# Interface changes in a nanobody designed against a TerB family protein

## The starting interface

The target is a TerB family tellurite resistance protein from a Myxococcales bacterium, and the binder is a 112-residue nanobody. All structures here are models, and every effect on binding comes from calculation rather than experiment.

Target sequence: MTDATQSSGGLTPEVIDVFARGLYHLANVDGIDAREERLIQEFLEETGSDLTLEALKGSAFSPVEAAMVLETSHIRRVFVKAAVAMVRADGVYSDAERHAIGELADAFDMSNAEFGDIEQEAARVSLD

Starting nanobody, numbered sequentially along its chain: EVQLVESGGGLVQAGGSLRLSCVASGIGANLAAMAWYRQPPGNERDWVATIAWIVTDYADSVKGRFTVSRDNAKNTLYLQMNSLEPEDTATYYCWDFLKGIWGQGTLVTVSS

Backbone model:
Amino acid sequence: MTDATQSSGGLTPEVIDVFARGLYHLANVDGIDAREERLIQEFLEETGSDLTLEALKGSAFSPVEAAMVLETSHIRRVFVKAAVAMVRADGVYSDAERHAIGELADAFDMSNAEFGDIEQEAARVSLD
Amino acid sequence: EVQLVESGGGLVQAGGSLRLSCVASGIGANLAAMAWYRQPPGNERDWVATIAWIVTDYADSVKGRFTVSRDNAKNTLYLQMNSLEPEDTATYYCWDFLKGIWGQGTLVTVSS
Repeated sequence: MTDATQSSGGLTPEVIDVFARGLYHLANVDGIDAREERLIQEFLEETGSDLTLEALKGSAFSPVEAAMVLETSHIRRVFVKAAVAMVRADGVYSDAERHAIGELADAFDMSNAEFGDIEQEAARVSLD
Repeated sequence: EVQLVESGGGLVQAGGSLRLSCVASGIGANLAAMAWYRQPPGNERDWVATIAWIVTDYADSVKGRFTVSRDNAKNTLYLQMNSLEPEDTATYYCWDFLKGIWGQGTLVTVSS
């Protein structure tokens, strides 16, 4: 369900900040690599964020906090799918990464079936 | 101000194809986080597809038939619609969900 009645009520810098911190945290579960760093840098540039990788490195992230900021199912789905696609960038989707993203999906009230569907769909994302 | 203008709508027979465009213009225009919605006659606006950063996503009703894409050099978002059904009849809107900006819509009518 979307809150489309607010035509000028787009996503805030707070939402972009939560995305960036979450992506960094999830990428760093097994130690962030250069490809994941490049993807996060591209995200920051596309969204016009002033955040740096150094700022993200020192930041904290929690799935509960993310659920408080990312209130719509649409944006929650985008985030979870983006996270899976990003951590798969090196061709490895570890159990530790899956567990960490699964905790996020749980905080978003996502069913296991929906999360599984997102994982399958994210496996088909091209990162070129 | 960023503005979004959709085009490409029209009348098409069931089973046919149509490609919609959404051009973003104005200072600060980009396609960082975009979605397509549709509003069937007499109904609420329904989500169709999303493209943001490295992610695309689709409503179940259009998976396998619709493809969202973008050309950042032209600030243009696309929706390729194949195997159209009468239930796809709607006004289609593009939405910049980071900036909270909607386009004005383009009408698609699928005849049986």

The nanobody's CDR2 loop lies against the target's helices. Its Trp53 sits among target Leu23, Leu39, Phe43, Ala82 and Met86, with Ile54 and Val55 on neighboring surface. Binder Thr56 hydrogen-bonds through its backbone to target Lys81, and binder Asp57 forms salt bridges with target Arg77 and Lys81.

In CDR3, Phe97 and Leu98 make backbone hydrogen bonds with Leu11, in a loop near the target's N-terminus. CDR1 touches target Glu46 through Ala32, and the framework adds contacts such as Trp47 against target His74. Each trial changes the nanobody and is compared with the working design, the best one up to that point.

## CDR3 and the target's N-terminal loop

Trial 1 makes the change F97Y in CDR3, and the variant is predicted to be affinity-enhancing. Phe97 lies against target Leu11, His74 and Ile75. Tyrosine keeps Leu11, Ile75 and the backbone hydrogen bond, and trades the His74 contact for Gly9. Binder Tyr37, Trp95 and Trp102 make new contacts with the target's N-terminal segment, while Thr50 and Leu98 lose hydrogen bonds. A closer fit along that segment may explain the gain. F97Y enters the working design.

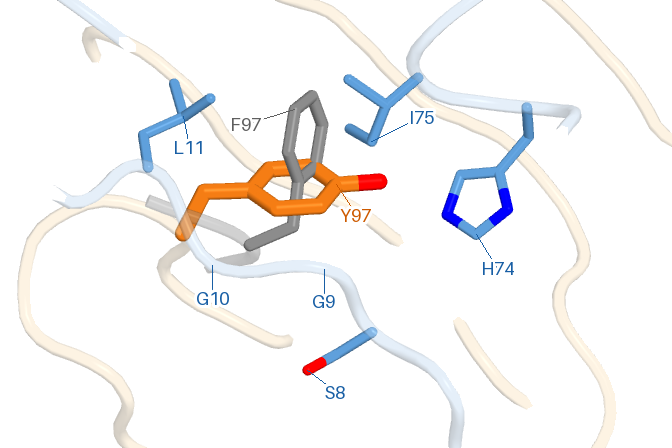
F97Y beside target Gly9, Leu11, His74 and Ile75, with the old side chain in gray, the new one in orange and target residues in blue. Dashes in these pictures mark polar contacts in a single prediction; the description keeps to bonds found in a majority of the models.

Trial 2 tests Y97N, and as a result much of the predicted affinity is lost. Asparagine touches target Gly10 and Leu11, but gives up Tyr97's contacts with Gly9 and Ile75 and its backbone hydrogen bond. A short polar side chain probably cannot span the nonpolar surface between loop and helix as a ring does. Tyr97 stays.

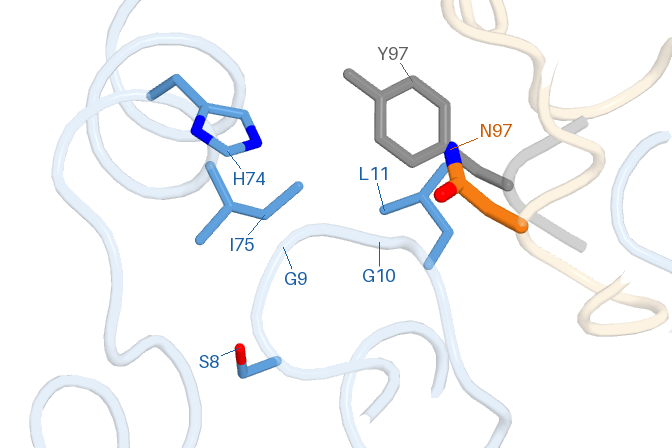
Y97N with target Gly9, Gly10, Leu11 and Ile75.

Trial 3 combines V55D in CDR2 with W95L and L98H in CDR3, and the predicted change in binding is a large decrease. In the working design, Val55 meets target Lys81 and Ala82, Trp95 meets Ser8, and Leu98 meets Leu11 and Thr47. The variant cannot be placed reliably on the target, so its contacts are unknown. Putting polar groups at two nonpolar contacts may be costly, but no single change can be blamed. None is kept.

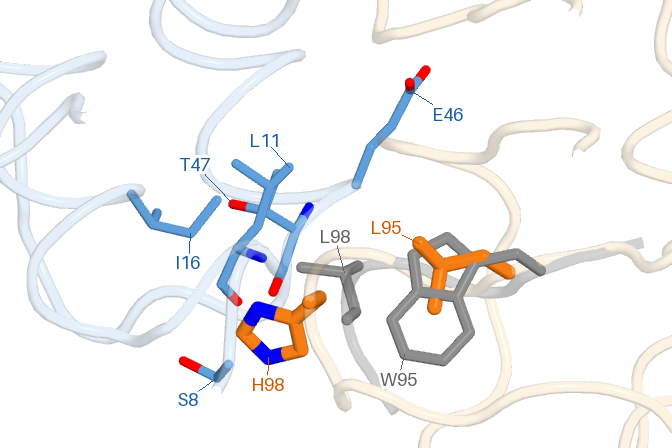
L98H and W95L near target Ser8, Leu11, Ile16 and Thr47.

## CDR2 and the helical face

Trial 4 pairs T50S with I54L, both in CDR2, and together they seem to diminish modelled affinity sharply. Thr50 rests against target Val78, whereas serine, a methyl group smaller, only grazes His74. Leu54 keeps isoleucine's contacts with target Ala85, Met86 and Leu127 and adds Leu39. These modest shifts do not readily explain so large a drop, and the pair is discarded.

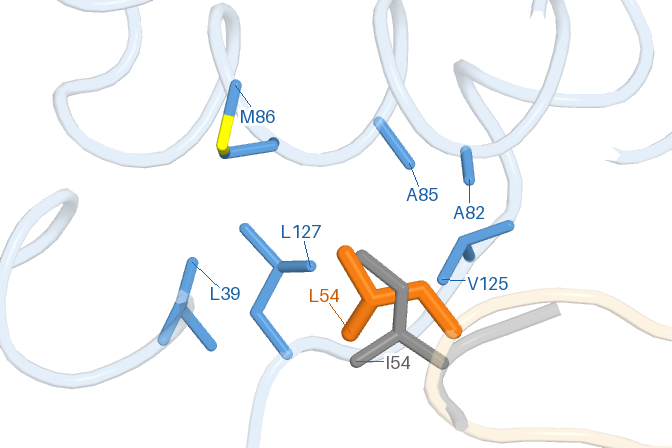
I54L among target Leu39, Ala85, Met86 and Leu127.

Trial 5 introduces W53Q in CDR2, and of the two designs, the working design is by far the better predicted binder. Glutamine preserves tryptophan's hydrogen bond to the backbone of target Leu39 and still touches Phe43. It loses the nonpolar contacts with Leu23, Leu39, Ala82 and Met86. Since the hydrogen bond survives, the value of Trp53 probably lies in filling this hydrophobic pocket with its broad ring. Trp53 is retained.

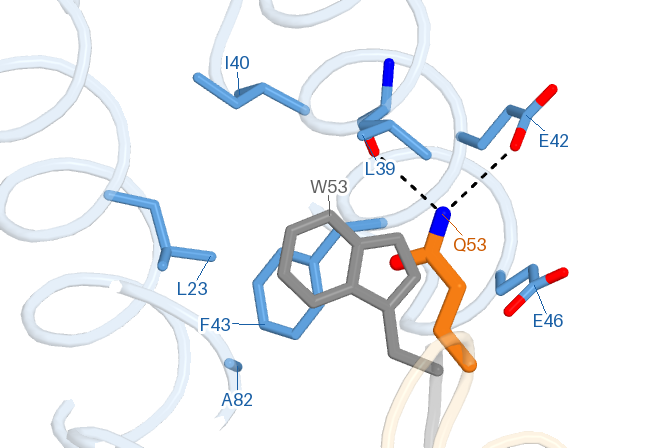
W53Q with target Leu23, Leu39, Phe43 and Ala82.

Trial 6 brings together V55P, T56V and W95M, and the variant is predicted to be strongly affinity-lowering. No dependable bound arrangement emerges to compare with the old contacts, which include Val55 against target Lys81 and Ala82 and Trp95 against Ser8. Proline restricts the backbone and could disturb the hydrogen bond from neighboring Thr56 to target Lys81, though this is conjecture. The working design is unchanged.

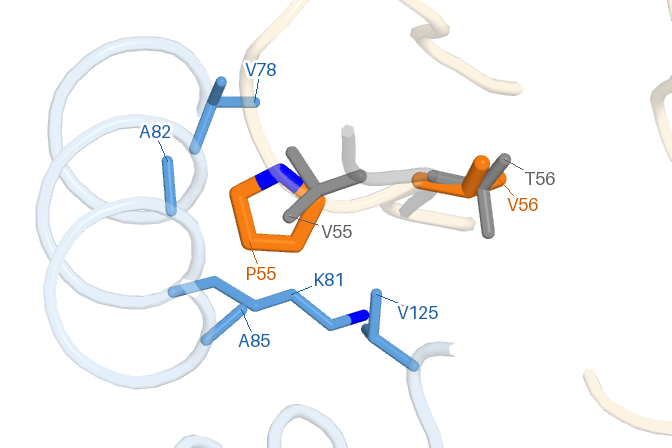
V55P and T56V, laid onto the earlier design's pose, near target Val78, Lys81 and Ala82.

## The Leu11 region and the face around Lys81

Trial 7 applies Y97W and L98Y in CDR3, and as a result predicted affinity is lost. Trp97 keeps the links to target Leu11 and Ile75, adds Gly10, His74 and Val78, and hydrogen-bonds to the Gly9 backbone. Tyr98 keeps Leu11, reaches Ile16, and hydrogen-bonds to the backbone of Thr47, a residue that Leu98 simply touches. The contacts do not explain the decline, a reminder that larger side chains can touch more without fitting better. Neither change is adopted.

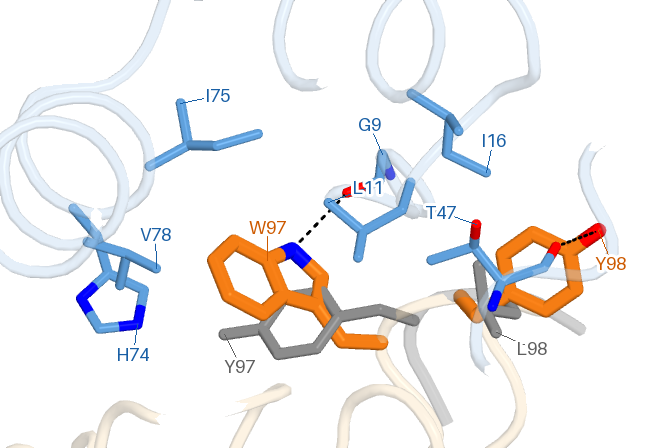
Y97W and L98Y with target Gly9, Leu11, Ile16, Thr47 and His74.

Trial 8 joins D57E in CDR2 to G100Q in CDR3, and the predicted change in binding is an increase. Glutamate retains aspartate's salt bridges with target Arg77 and Lys81, and remains near the like-charged Glu121. One methylene longer, it also lies against Arg77, Val78 and Lys81. Gln100 touches target Gly10, where glycine has no lasting contact.

Elsewhere, binder Val55 gains target Val78, while Trp53 loses its hydrogen bond and Ile54 leaves Ala85 and Met86. Added reach at either changed position could account for the benefit. Both changes are carried forward.

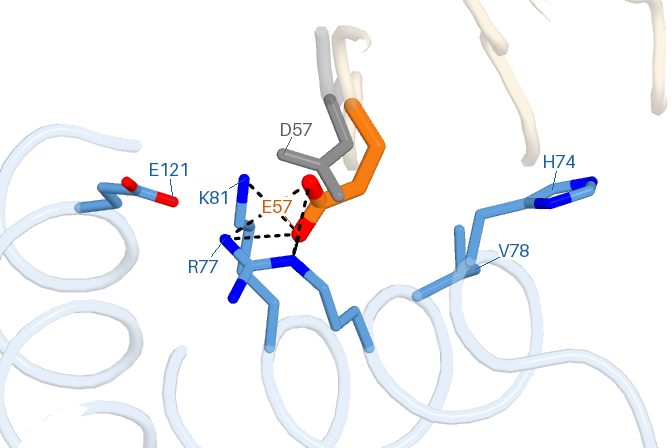
D57E with target Arg77, Val78, Lys81 and Glu121.

Trial 9 combines V55I, Y97W and L98Y, which seem to diminish modelled affinity greatly. Trp97 again spreads over the loop and helix, but lacks the hydrogen bond that Tyr97 now makes to target His74. Tyr98 loses leucine's contact with Thr47. Ile55, although larger than valine, no longer touches Val78, and binder Glu57 loses its close fit to Val78 and Lys81. The drop exceeds that in trial 7, but the working design also differs, so V55I is not isolated as the cause. All three are dropped.

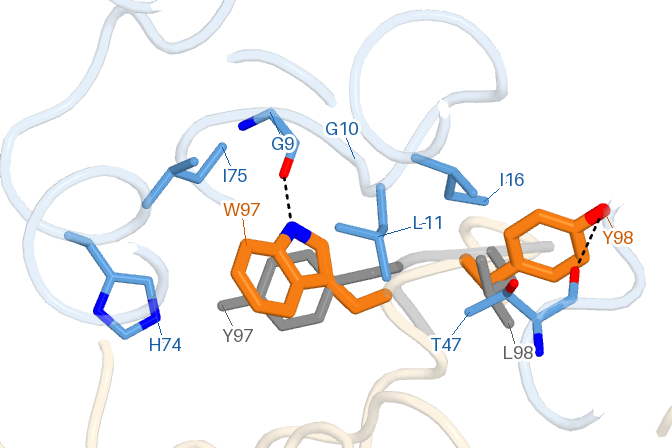
Y97W and L98Y beside target Gly9, Leu11, Ile16, Thr47, His74 and Ile75.

Trial 10 tests V55Q alone, and between the variant and the working design, the latter is much the stronger predicted binder. Glutamine touches the same target residues as valine, namely Val78, Lys81 and Ala82, while binder Glu57 loses its snug contact with Lys81. The contacts say little about the size of the effect. A flexible amide is plausibly a poor substitute for a compact nonpolar group on this surface, and Val55 remains.

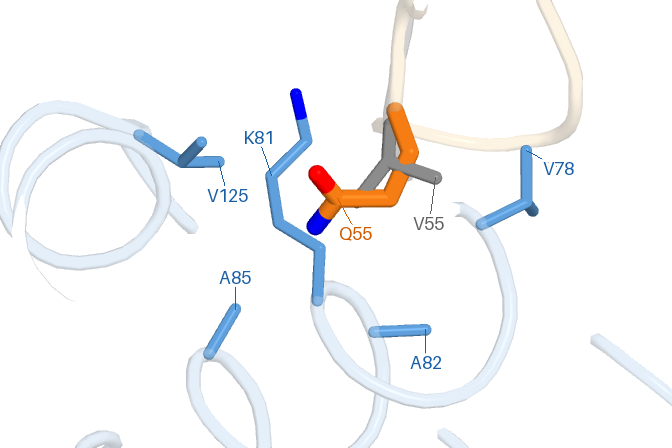
V55Q against target Val78, Lys81 and Ala82.

## CDR1 and the surrounding contacts

Trial 11 makes A32F in CDR1 with A52I and I54D in CDR2, and the variant is predicted to be affinity-enhancing. Ala32 touches only target Glu46, whereas phenylalanine covers Phe43, Glu46 and Thr47. Ala52 hardly reaches Val78, while isoleucine fits against both Val78 and Leu11. Asp54 gives up isoleucine's contact with Leu127 and only brushes the target's C-terminal loop.

Binder Trp53 picks up Leu127, and Asn30 gains a hydrogen bond to the Glu46 backbone. Filling the space beside two alanines is a likely source of the gain, but the contributions are not separated. All three changes join the working design.

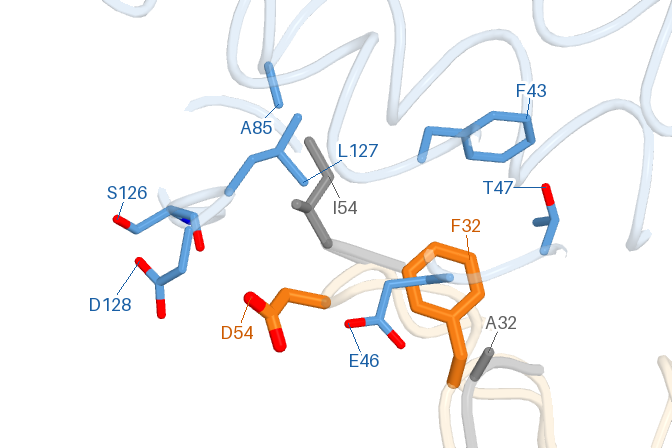
I54D and A32F with target Phe43, Glu46, Thr47 and Leu127.

Trial 12 pairs F32V with E57N, and as a result predicted affinity falls steeply. Valine keeps only Glu46 of phenylalanine's target contacts. Asn57 hydrogen-bonds to target Arg77 and the His74 backbone, but loses the Val78 contact and, being neutral, both salt bridges. Reduced nonpolar coverage and lost charge pairing may each contribute. Phe32 and Glu57 stay.

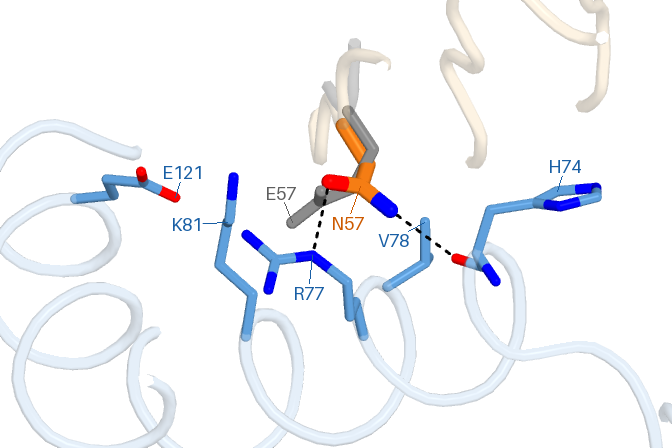
E57N near target His74, Arg77, Val78 and Lys81.

Trial 13 combines F32L, D54S and Y97R, and the predicted change in binding is a decrease. Leu32 keeps target Glu46 and Thr47 but misses Phe43. Ser54 replaces aspartate's glancing contact with a hydrogen bond to the Ser126 backbone. Arg97 preserves tyrosine's hydrogen bonds and adds one to the Gly9 backbone, yet no longer nestles against Leu11 and Ile75. Binder Ile52 also leaves Leu11. The new polar bonds apparently fail to offset the lost nonpolar contact, and the variant is set aside.

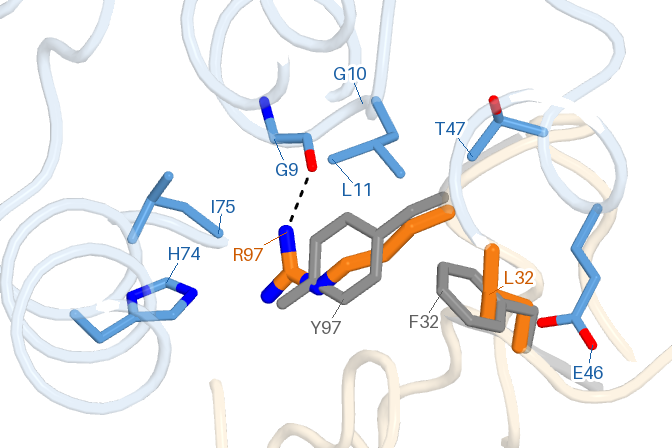
Y97R and F32L with target Gly9, Leu11, Glu46, Thr47, His74 and Ile75.

Trial 14 introduces F32L, W95R and L98F, which seem to weaken modelled binding considerably. Here Leu32 loses both target Phe43 and Thr47. Arg95, like the tryptophan it replaces, only skims the N-terminal segment, and Phe98 adds Ile16 to leucine's contacts. Binder Asn30, Tyr97 and Gln100 lose their links to Glu46, Ile75 and Gly10, respectively. This suggests loosening across the interface, without identifying the change responsible. None is retained.

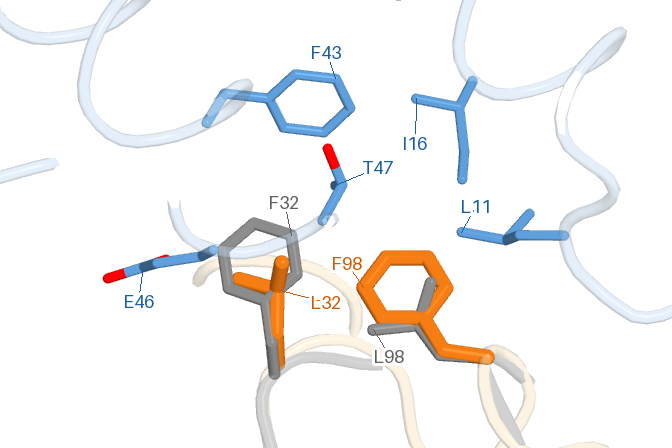
L98F and F32L beside target Leu11, Ile16, Phe43, Glu46 and Thr47.

## CDR2 around target Val78

Trial 15 combines T50W, V55N and W95Y, and of the two designs, the working design is again expected to bind far better. Its Thr50 lightly touches target His74 and Val78, Val55 sits against Val78, Lys81 and Ala82, and Trp95 has only marginal contact. The variant's position on the target is too uncertain to give new contacts. Crowding by Trp50 and the polarity of Asn55 are possible causes, and the changes are not kept.

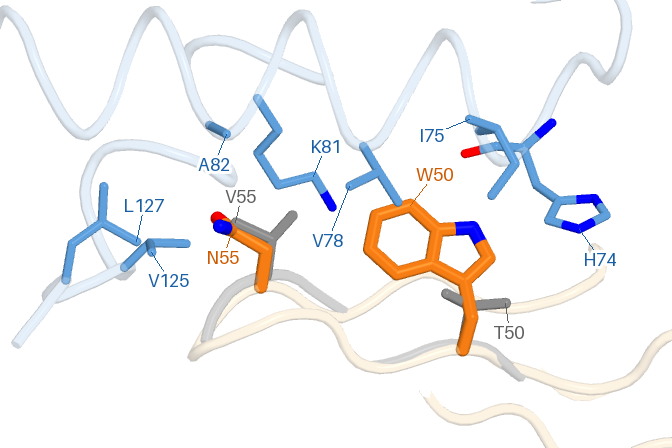
V55N and T50W, laid onto the earlier design's pose, near target His74, Val78, Lys81 and Ala82.

Trial 16 tests I52V, and the variant is predicted to be roughly affinity-preserving. Valine keeps isoleucine's contact with target Val78 but no longer reaches Leu11. Binder Tyr37 gains a hydrogen bond to the target's Ser8 backbone, and Asn30 loses its bond to Glu46. The Leu11 contact from this position therefore appears dispensable. With no clear gain, Ile52 stays.

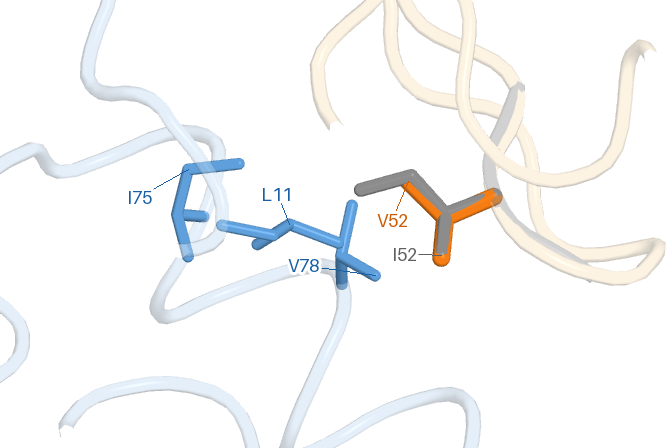
I52V with target Leu11, Ile75 and Val78.

## The final design

The best design is the one from trial 11, carrying A32F, A52I, I54D, D57E, F97Y and G100Q. It is predicted to bind far better than the starting nanobody, and its interface is modelled with confidence.

Final sequence: EVQLVESGGGLVQAGGSLRLSCVASGIGANLFAMAWYRQPPGNERDWVATIIWDVTEYADSVKGRFTVSRDNAKNTLYLQMNSLEPEDTATYYCWDYLKQIWGQGTLVTVSS

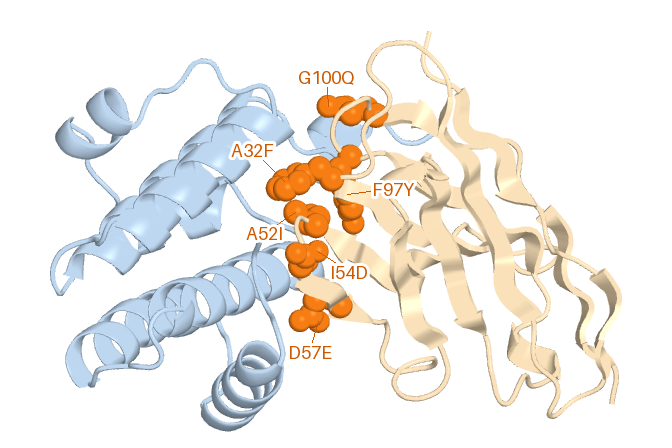
The whole final complex, with the target in pale blue, the binder in pale orange and the side chains that differ from the start as orange spheres.

## What the target asks of a binder

The predictions favor well-fitted nonpolar side chains, with the clearest evidence coming from single changes. Binder position 53 suits tryptophan, which meets target Leu23, Leu39 and Phe43. Position 55 suits a compact valine against target Val78, Lys81 and Ala82. At position 97, between the target's Leu11 loop and Ile75, tyrosine is preferred to phenylalanine and strongly preferred to asparagine. Position 52 accepts isoleucine or valine against target Val78.

Combined changes give less certain support for phenylalanine at 32, over target Phe43 and Thr47, and for glutamate at 57, paired with target Arg77 and Lys81. The same caution applies to keeping Leu98 and adding Gln100 beside the N-terminal loop. Position 54 lies at the interface edge in the final model and tolerates aspartate there.

The predictions argue against polar amides at 53, 55 and 97, and against enlarging 97 and 98 together. Every variant that replaces Thr50 or Trp95 also fares poorly, though always alongside other changes. Above all, they discourage trading nonpolar fit or salt bridges for extra hydrogen bonds.